# Substitutions in a nanobody designed against an Acinetobacter HxlR-type protein

The target is an HTH hxlR-type domain-containing protein from Acinetobacter: MSKNYQKLEDVIGCKWSVSVLLAVATGINRPGMLEKHIDGISTKVLSERLRKLTVYGLLDKHSFAEIPPRTEYTLTLLGKKLISIIQQIHELDANSTDIH

The starting binder is a nanobody: QVQLQESGGGLEQPGGSLRLSCATSGVNQKDFTFGWYRQAPGKQRELVATFRITDSEDYADFVEGRFTISRDNAKNTVYLQMNGLRPEDTAVYYCHALNLLSPWPNLDFYWGQGTQVTVSS

Computed backbone of the complex, before any changes:
Amino acid sequence: MSKNYQKLEDVIGCKWSVSVLLAVATGINRPGMLEKHIDGISTKVLSERLRKLTVYGLLDKHSFAEIPPRTEYTLTLLGKKLISIIQQIHELDANSTDIH
Amino acid sequence: QVQLQESGGGLEQPGGSLRLSCATSGVNQKDFTFGWYRQAPGKQRELVATFRITDSEDYADFVEGRFTISRDNAKNTVYLQMNGLRPEDTAVYYCHALNLLSPWPNLDFYWGQGTQVTVSS
């Protein structure tokens, strides 16, 4: 099993990681905004997930030297591909109401 | 509260056209993605067309270029233009909205009441 597959499996199995990716996909790209929009996520968990997703190559971090300092995240090409797969997983579930 | 209301269904001849509308309310358009499903009697509900989060649009293979999904954000309305209708397109058509900010893996989604499309044989 490739180590890249293990990273993707780790992401898909973690609700906070997928929730962060989905929120960034909708244009919510600053840590403070993400914390407000993702119900129940703590600042510590969010910071760890953003770091992990960046290290995994699913997000790009952009730092801006302004007052106050601003950090933004965007999806990489791999991140965009993973989001499309996540949507397709949902569509399989929506096509069949009998799968448990 | 999210509400989806379909309209525009009806009876058509083979080769005819219909335009389905889905009026949306209670949604922040950028936080949701929309699609159309259909269900014929005795069959499972199946995807017809959807907006992709990171791509423009996607269609089921059976559409064969005959249908087009579109939207008018000023009117909060999603459309399905259906051309080249066939008897096998007869079904109830449902508007679908997916809340992208829902907790994974239990993403919240919503259905309209459905609009009947009947294509005579």

The site is largely helical. In the starting design, the binder's CDR3 covers a mostly nonpolar target surface that includes Val18, Leu22, Ile86 and Ile89, while CDR2 meets target Ile83, Gln87 and Glu91. Residues are numbered sequentially along each chain, without an antibody numbering scheme.

All structures and binding outcomes here come from computation, not measurement. Each variant is compared with the parent sequence, the best design up to that point.

## 1. Do p.Arg52Tyr and p.Leu107Phe improve complementarity with the target?

No, predicted binding worsens. In the parent, CDR2 Arg52 forms a salt bridge with target Glu91, and CDR3 Leu107 rests against target Leu22. Tyrosine lacks the positive charge and phenylalanine needs more room, but the variant cannot be placed reliably, so neither explanation is confirmed.

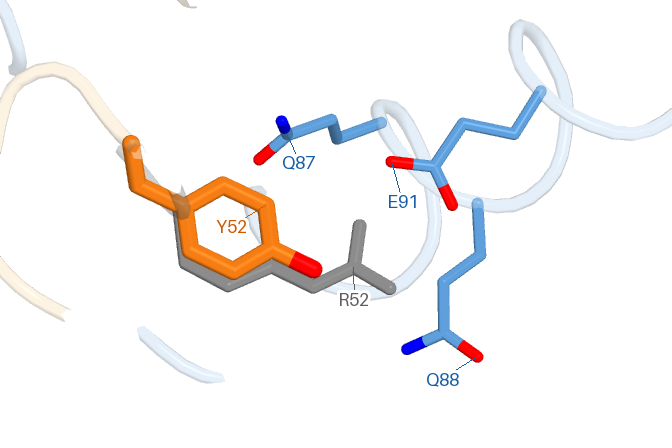
The variant with p.Arg52Tyr is laid onto the parent's pose near target Gln87, Gln88 and Glu91, with the old side chain gray, the new one orange and target residues blue. These views use one predicted model apiece and draw its polar contacts as dashes; a bond that most other predictions lack is treated as absent in the text.

## 2. How does the variant with p.Arg52Tyr and p.Leu98Asp fare against the parent sequence?

It is predicted to fare far worse. Arginine's charge is again removed, and CDR3 Leu98, which lies against target His90, becomes a short acid. Burying that acid could be costly, though the modelled pose is too uncertain to tell.

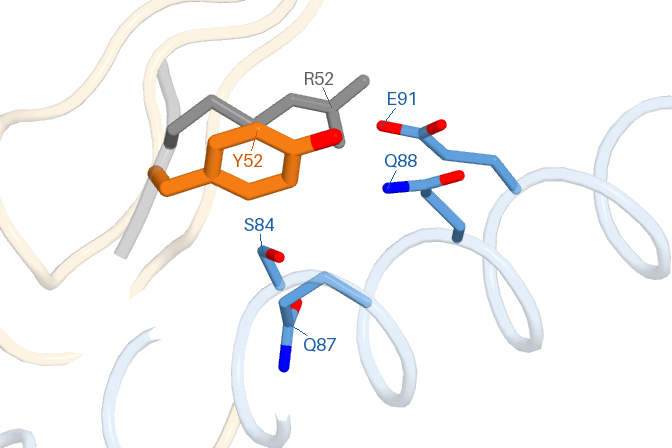
Binder p.Arg52Tyr is shown with target Ser84, Gln87, Gln88 and Glu91.

## 3. Is binding lower or higher after p.Leu101Gln and p.Leu107Phe?

Much lower, by prediction. In the parent, these CDR3 leucines cover nonpolar target residues: Leu101 meets Ala23 and Ile28, and Leu107 meets Leu22. A polar amide and a bulky ring may suit that surface poorly, but no dependable pose emerges.

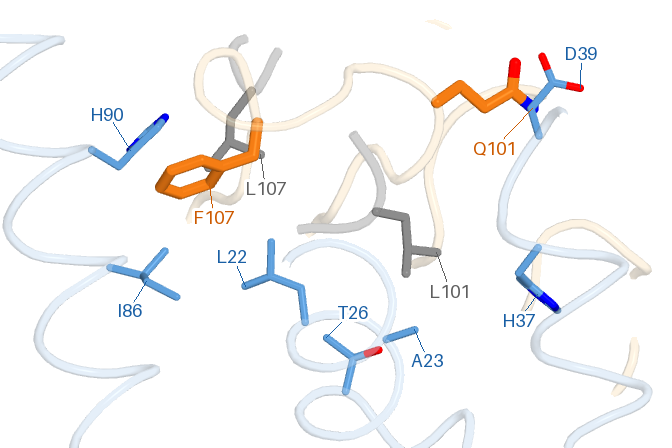
Binder p.Leu101Gln and p.Leu107Phe appear with target Leu22, Ala23, Thr26 and His90.

## 4. Is this binder improved by p.Thr50Asp and p.Ile53Phe?

It appears not; predicted binding falls sharply. In the parent's CDR2, Thr50 grazes target Gln87 and Glu91, while Ile53 contacts target Ile83 and Gln87. Aspartate might repel Glu91 and phenylalanine might crowd the helix, although the variant's placement is unresolved.

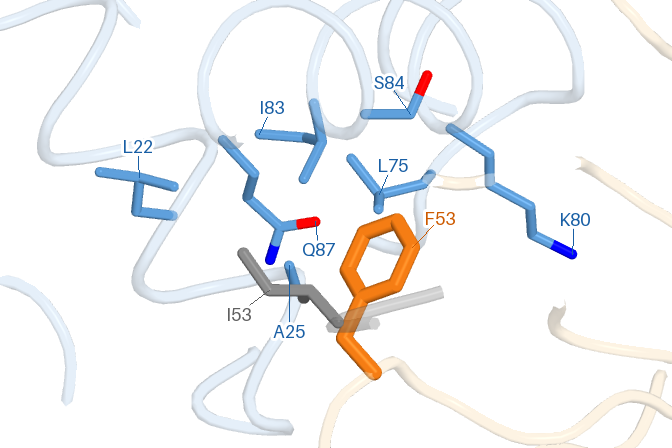
Binder p.Ile53Phe is shown with target Ala25, Ile83 and Gln87.

## 5. Can you tell me whether p.Trp104Val and p.Phe109Tyr improve or worsen binding?

They are predicted to worsen it greatly. The parent's CDR3 Trp104 hydrogen-bonds to the backbone of target Ile12 and nestles among Lys15, Val18, Ile86 and Ile89. Valine can neither fill that space nor donate a side-chain hydrogen bond. Binder Phe109, against target His90, also gains a hydroxyl, and without a trustworthy pose the effects cannot be separated.

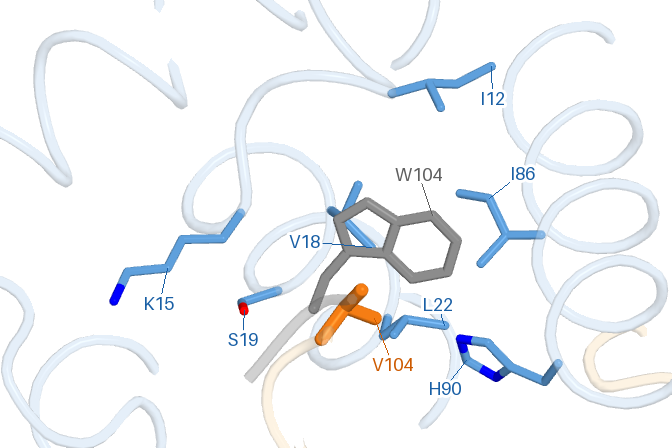
Binder p.Trp104Val is shown with target Ile12, Lys15, Val18 and Ile86.

## 6. Do p.Thr54Leu and p.Phe109His improve complementarity with the target?

Yes, predicted binding improves. CDR2 Leu54 keeps threonine's contacts with target Lys80 and Ile83 and extends to nonpolar Ala25 and Leu75. In CDR3, His109 leaves target His90, hydrogen-bonds to Asp93 and touches Ala94 and Thr97. Either change could help, even as binder His96 loses its hydrogen bond to target His90. Both substitutions enter the parent sequence.

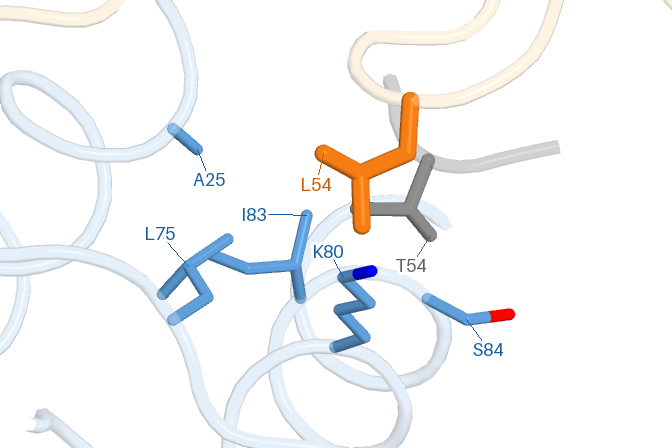
Binder p.Thr54Leu is shown with target Ala25, Leu75, Lys80 and Ile83.

## 7. How does the variant with p.Ile53Val and p.Asp58Asn compare with the parent sequence?

It fares far better in the prediction. In CDR2, the smaller Val53 gives up target Ile83 but keeps Ala25 and the backbone hydrogen bond to Gln87. Binder Asp58 had no lasting contact, whereas Asn58 hydrogen-bonds to target Glu91. Removing a negative charge near that glutamate plausibly helps, though it is not tested alone. Both substitutions are carried forward.

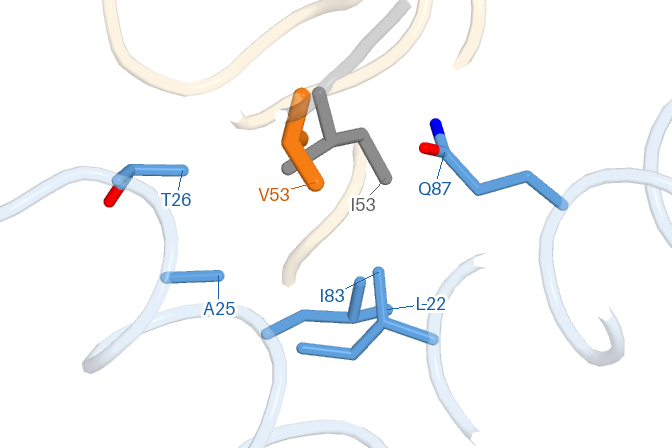
Binder p.Ile53Val is shown with target Ala25, Ile83 and Gln87.

## 8. Is binding lower or higher after p.Arg52Phe and p.Leu54Phe?

Predicted binding is much lower. Binder Phe52 still touches target Gln87 but cannot form the salt bridge with Glu91. Binder Phe54 retains leucine's contacts and adds target Ile83, so the lost charge pair is the more visible suspect.

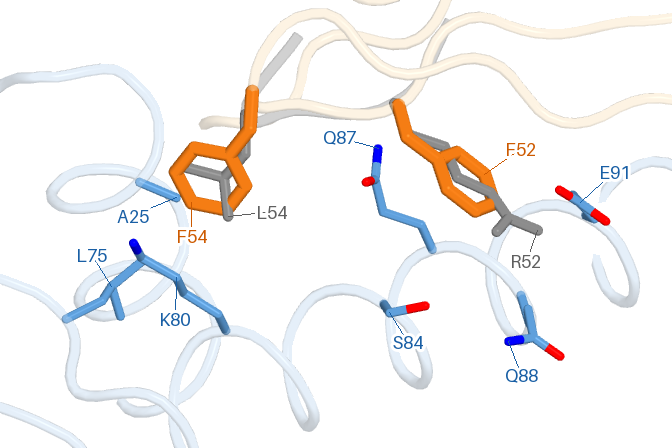
Binder p.Arg52Phe and p.Leu54Phe appear with target Ala25, Leu75, Gln87 and Glu91.

## 9. Is this binder improved by p.Thr33Tyr and p.Leu107Asp?

It appears not; modelled binding is far weaker. CDR1 position 33 only skims target Gln87 with either side chain. Binder Leu107 lies against target His90 and Asp93 in this parent, and Asp107 loses both, perhaps repelled by Asp93.

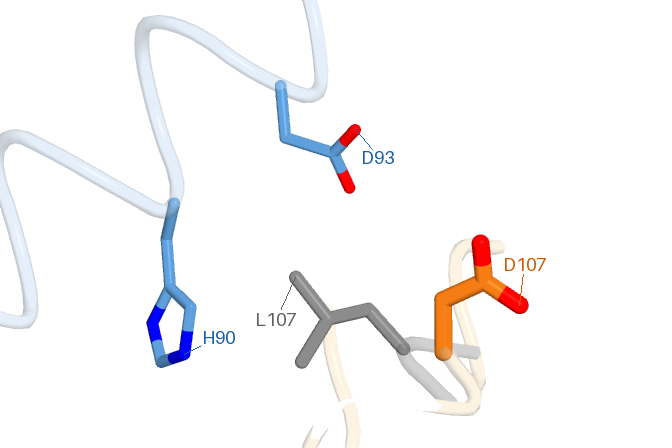
Binder p.Leu107Asp is shown with target His90 and Asp93.

## 10. Do p.Arg52Tyr and p.Leu54Ile improve or worsen binding?

They worsen it greatly, according to the prediction. Binder Tyr52 hydrogen-bonds to target Glu91, but a neutral hydroxyl may be a poor replacement for a salt bridge. Binder Ile54, branched closer to the backbone than leucine, touches target Lys80 and Ile83 but no longer reaches Ala25 or Leu75.

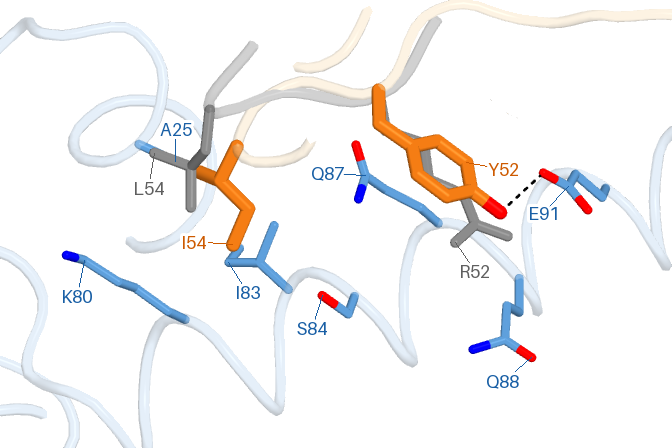
Binder p.Arg52Tyr and p.Leu54Ile appear with target Ala25, Lys80, Ile83 and Glu91.

## 11. Do p.Phe51Arg and p.Leu98Lys improve complementarity with the target?

No, predicted binding worsens sharply. CDR2 Phe51 only brushes target Gln87, and arginine loses even that. Binder Lys98 still lies against target His90, so direct contacts explain little. A partly buried charge or a disturbed CDR2 could be responsible.

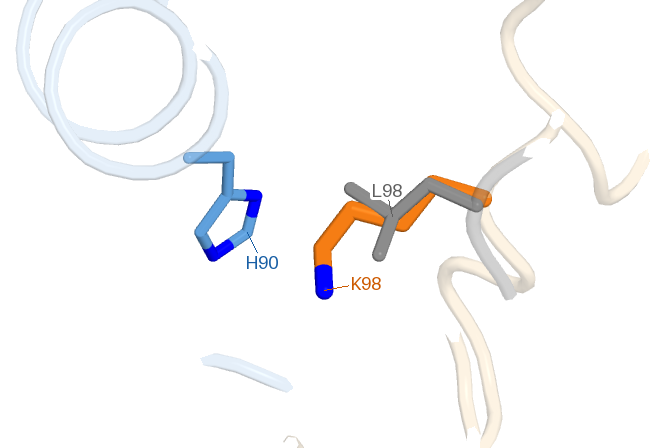
Binder p.Leu98Lys is shown with target His90.

## 12. How does the variant with p.Asn58Lys and p.Leu100Ile fare against the parent sequence?

It is predicted to fare about equally. CDR3 Ile100 touches target Leu22, as leucine does. Binder Lys58 gives up the hydrogen bond to target Glu91 and only just reaches it, suggesting that this bond is dispensable. The parent sequence stays.

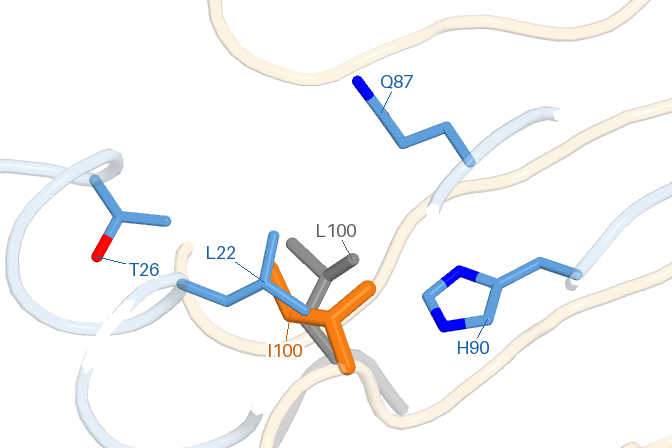
Binder p.Leu100Ile is shown with target Leu22, Thr26 and His90.

## 13. Is binding lower or higher after p.Leu54Gly and p.Leu98Ser?

Far lower, as computed. Lacking a side chain, binder Gly54 abandons target Ala25, Leu75 and Lys80. Binder Ser98 trades leucine's packing against target His90 for a hydrogen bond, which probably cannot repay the nonpolar contact lost across both positions.

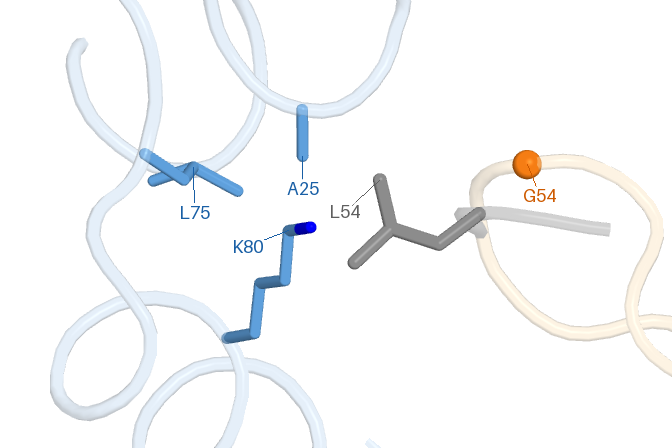
Binder p.Leu54Gly is shown with target Ala25, Leu75 and Lys80.

## 14. Is this binder improved by p.Val53Leu and p.Asn58Tyr?

It appears not; predicted binding hardly changes. Binder Leu53 keeps valine's contacts and adds target Thr26 and Ile83, while Tyr58 loses touch with target Glu91. The effects may cancel, or both may be small. Neither substitution is kept.

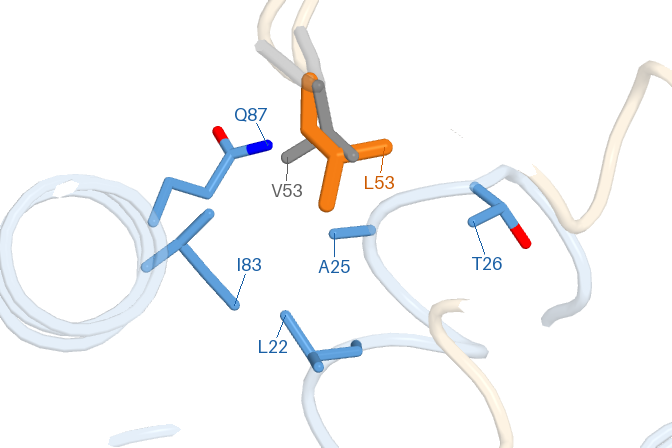
Binder p.Val53Leu is shown with target Ala25, Thr26, Ile83 and Gln87.

## 15. Can you tell me whether p.Asp31Leu and p.Phe34Val improve or worsen binding?

They are predicted to improve it. In CDR1, Asp31 hydrogen-bonds to target His37, whereas Leu31 settles against target Thr26. Leucine may be easier to bury there than an acid. Binder position 34 makes no consistent target contact before or after, but could affect the loop's shape. Both substitutions join the parent sequence.

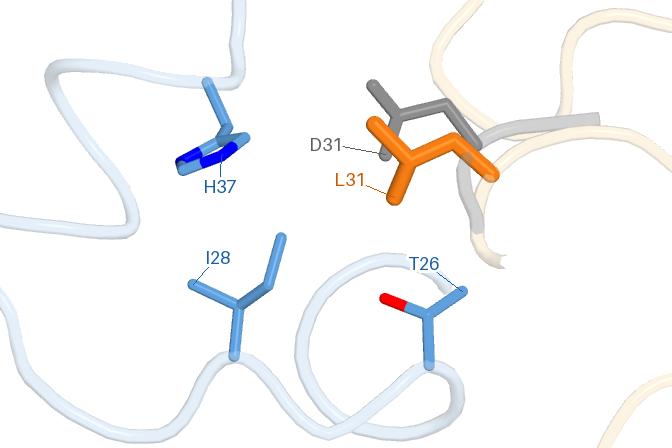
Binder p.Asp31Leu is shown with target Thr26, Ile28 and His37.

## 16. Do p.Ser102Lys and p.Pro105Gly improve complementarity with the target?

No, predicted binding is essentially unchanged. CDR3 position 102 hydrogen-bonds to target Ser19 through its backbone, which lysine preserves. Neither proline nor glycine at binder position 105 engages the target. The parent sequence is retained.

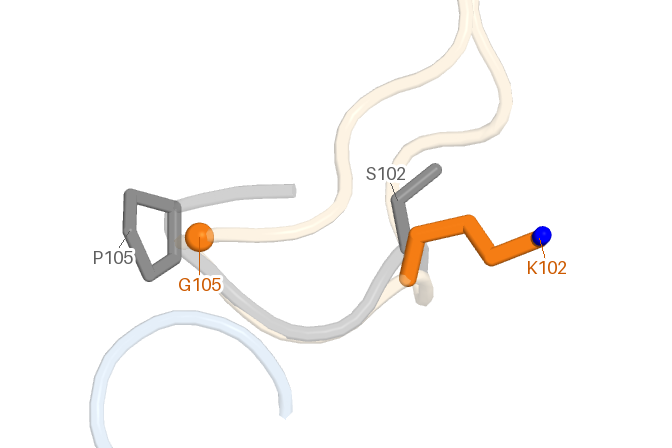
Binder p.Ser102Lys and p.Pro105Gly are shown with no target residue close enough to draw.

## 17. How does the variant with p.Ser102Lys and p.Asp108Glu compare with the parent sequence?

It fares about equally in the prediction. Binder Lys102 again keeps the backbone bond to target Ser19, and neither acid at CDR3 position 108 holds a target contact. Binder Trp104 loses its hydrogen bond to target Ile12, perhaps offset by added packing against target Leu22. Neither substitution is carried forward.

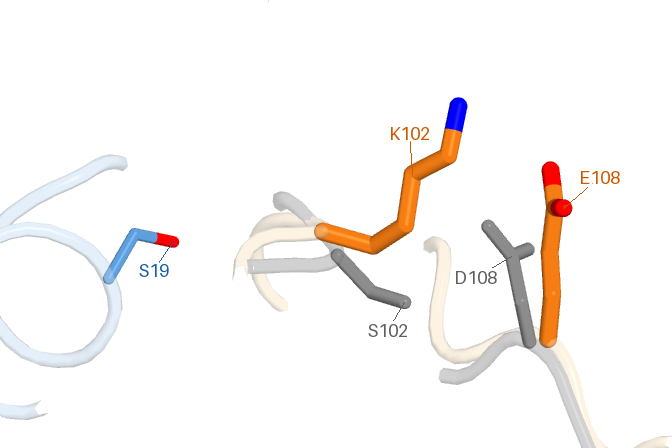
Binder p.Ser102Lys and p.Asp108Glu are shown with target Ser19.

## What does this target want from a binder?

The best design overall is variant 15: QVQLQESGGGLEQPGGSLRLSCATSGVNQKLFTVGWYRQAPGKQRELVATFRVLDSENYADFVEGRFTISRDNAKNTVYLQMNGLRPEDTAVYYCHALNLLSPWPNLDHYWGQGTQVTVSS

It carries p.Asp31Leu, p.Phe34Val, p.Ile53Val, p.Thr54Leu, p.Asp58Asn and p.Phe109His. It is predicted to bind far better than the starting design, and its interface is modelled with confidence.

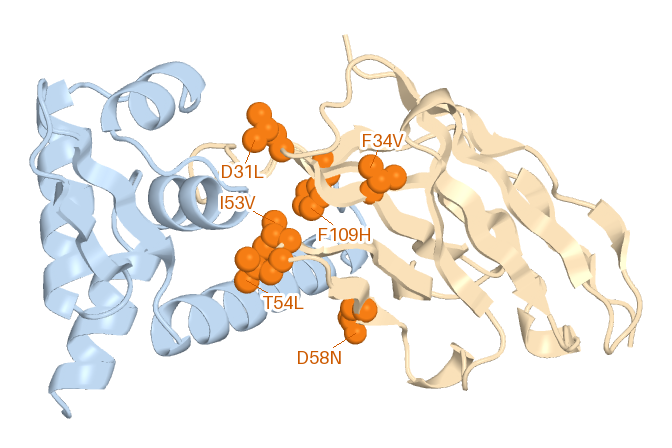
The final complex shows the target in pale blue, the binder in pale orange and the side chains that differ from the start as orange spheres.

Because substitutions come in pairs, single-position preferences are inferences. In CDR2, the predictions favor positively charged Arg52 opposite target Glu91, with a non-acidic residue at 58. They favor an aliphatic side chain at 53, whose backbone bonds to target Gln87, and Leu54 reaching target Ala25 and Leu75.

In CDR3, they favor large, aromatic Trp104 among target Ile12, Val18 and Ile89, leucines at 98 and 107 against target His90, Leu101 against target Ala23, and hydrogen-bonding His109 beside target Asp93. CDR1 Leu31 adds contact with target Thr26. Binder positions 102, 105 and 108 appear tolerant of the changes tried.

The predictions argue against aromatic replacements for the binder's Arg52, shrinking Trp104, replacing Leu54, introducing acids at 50 or 107, and putting polar or charged side chains at 98 or 101.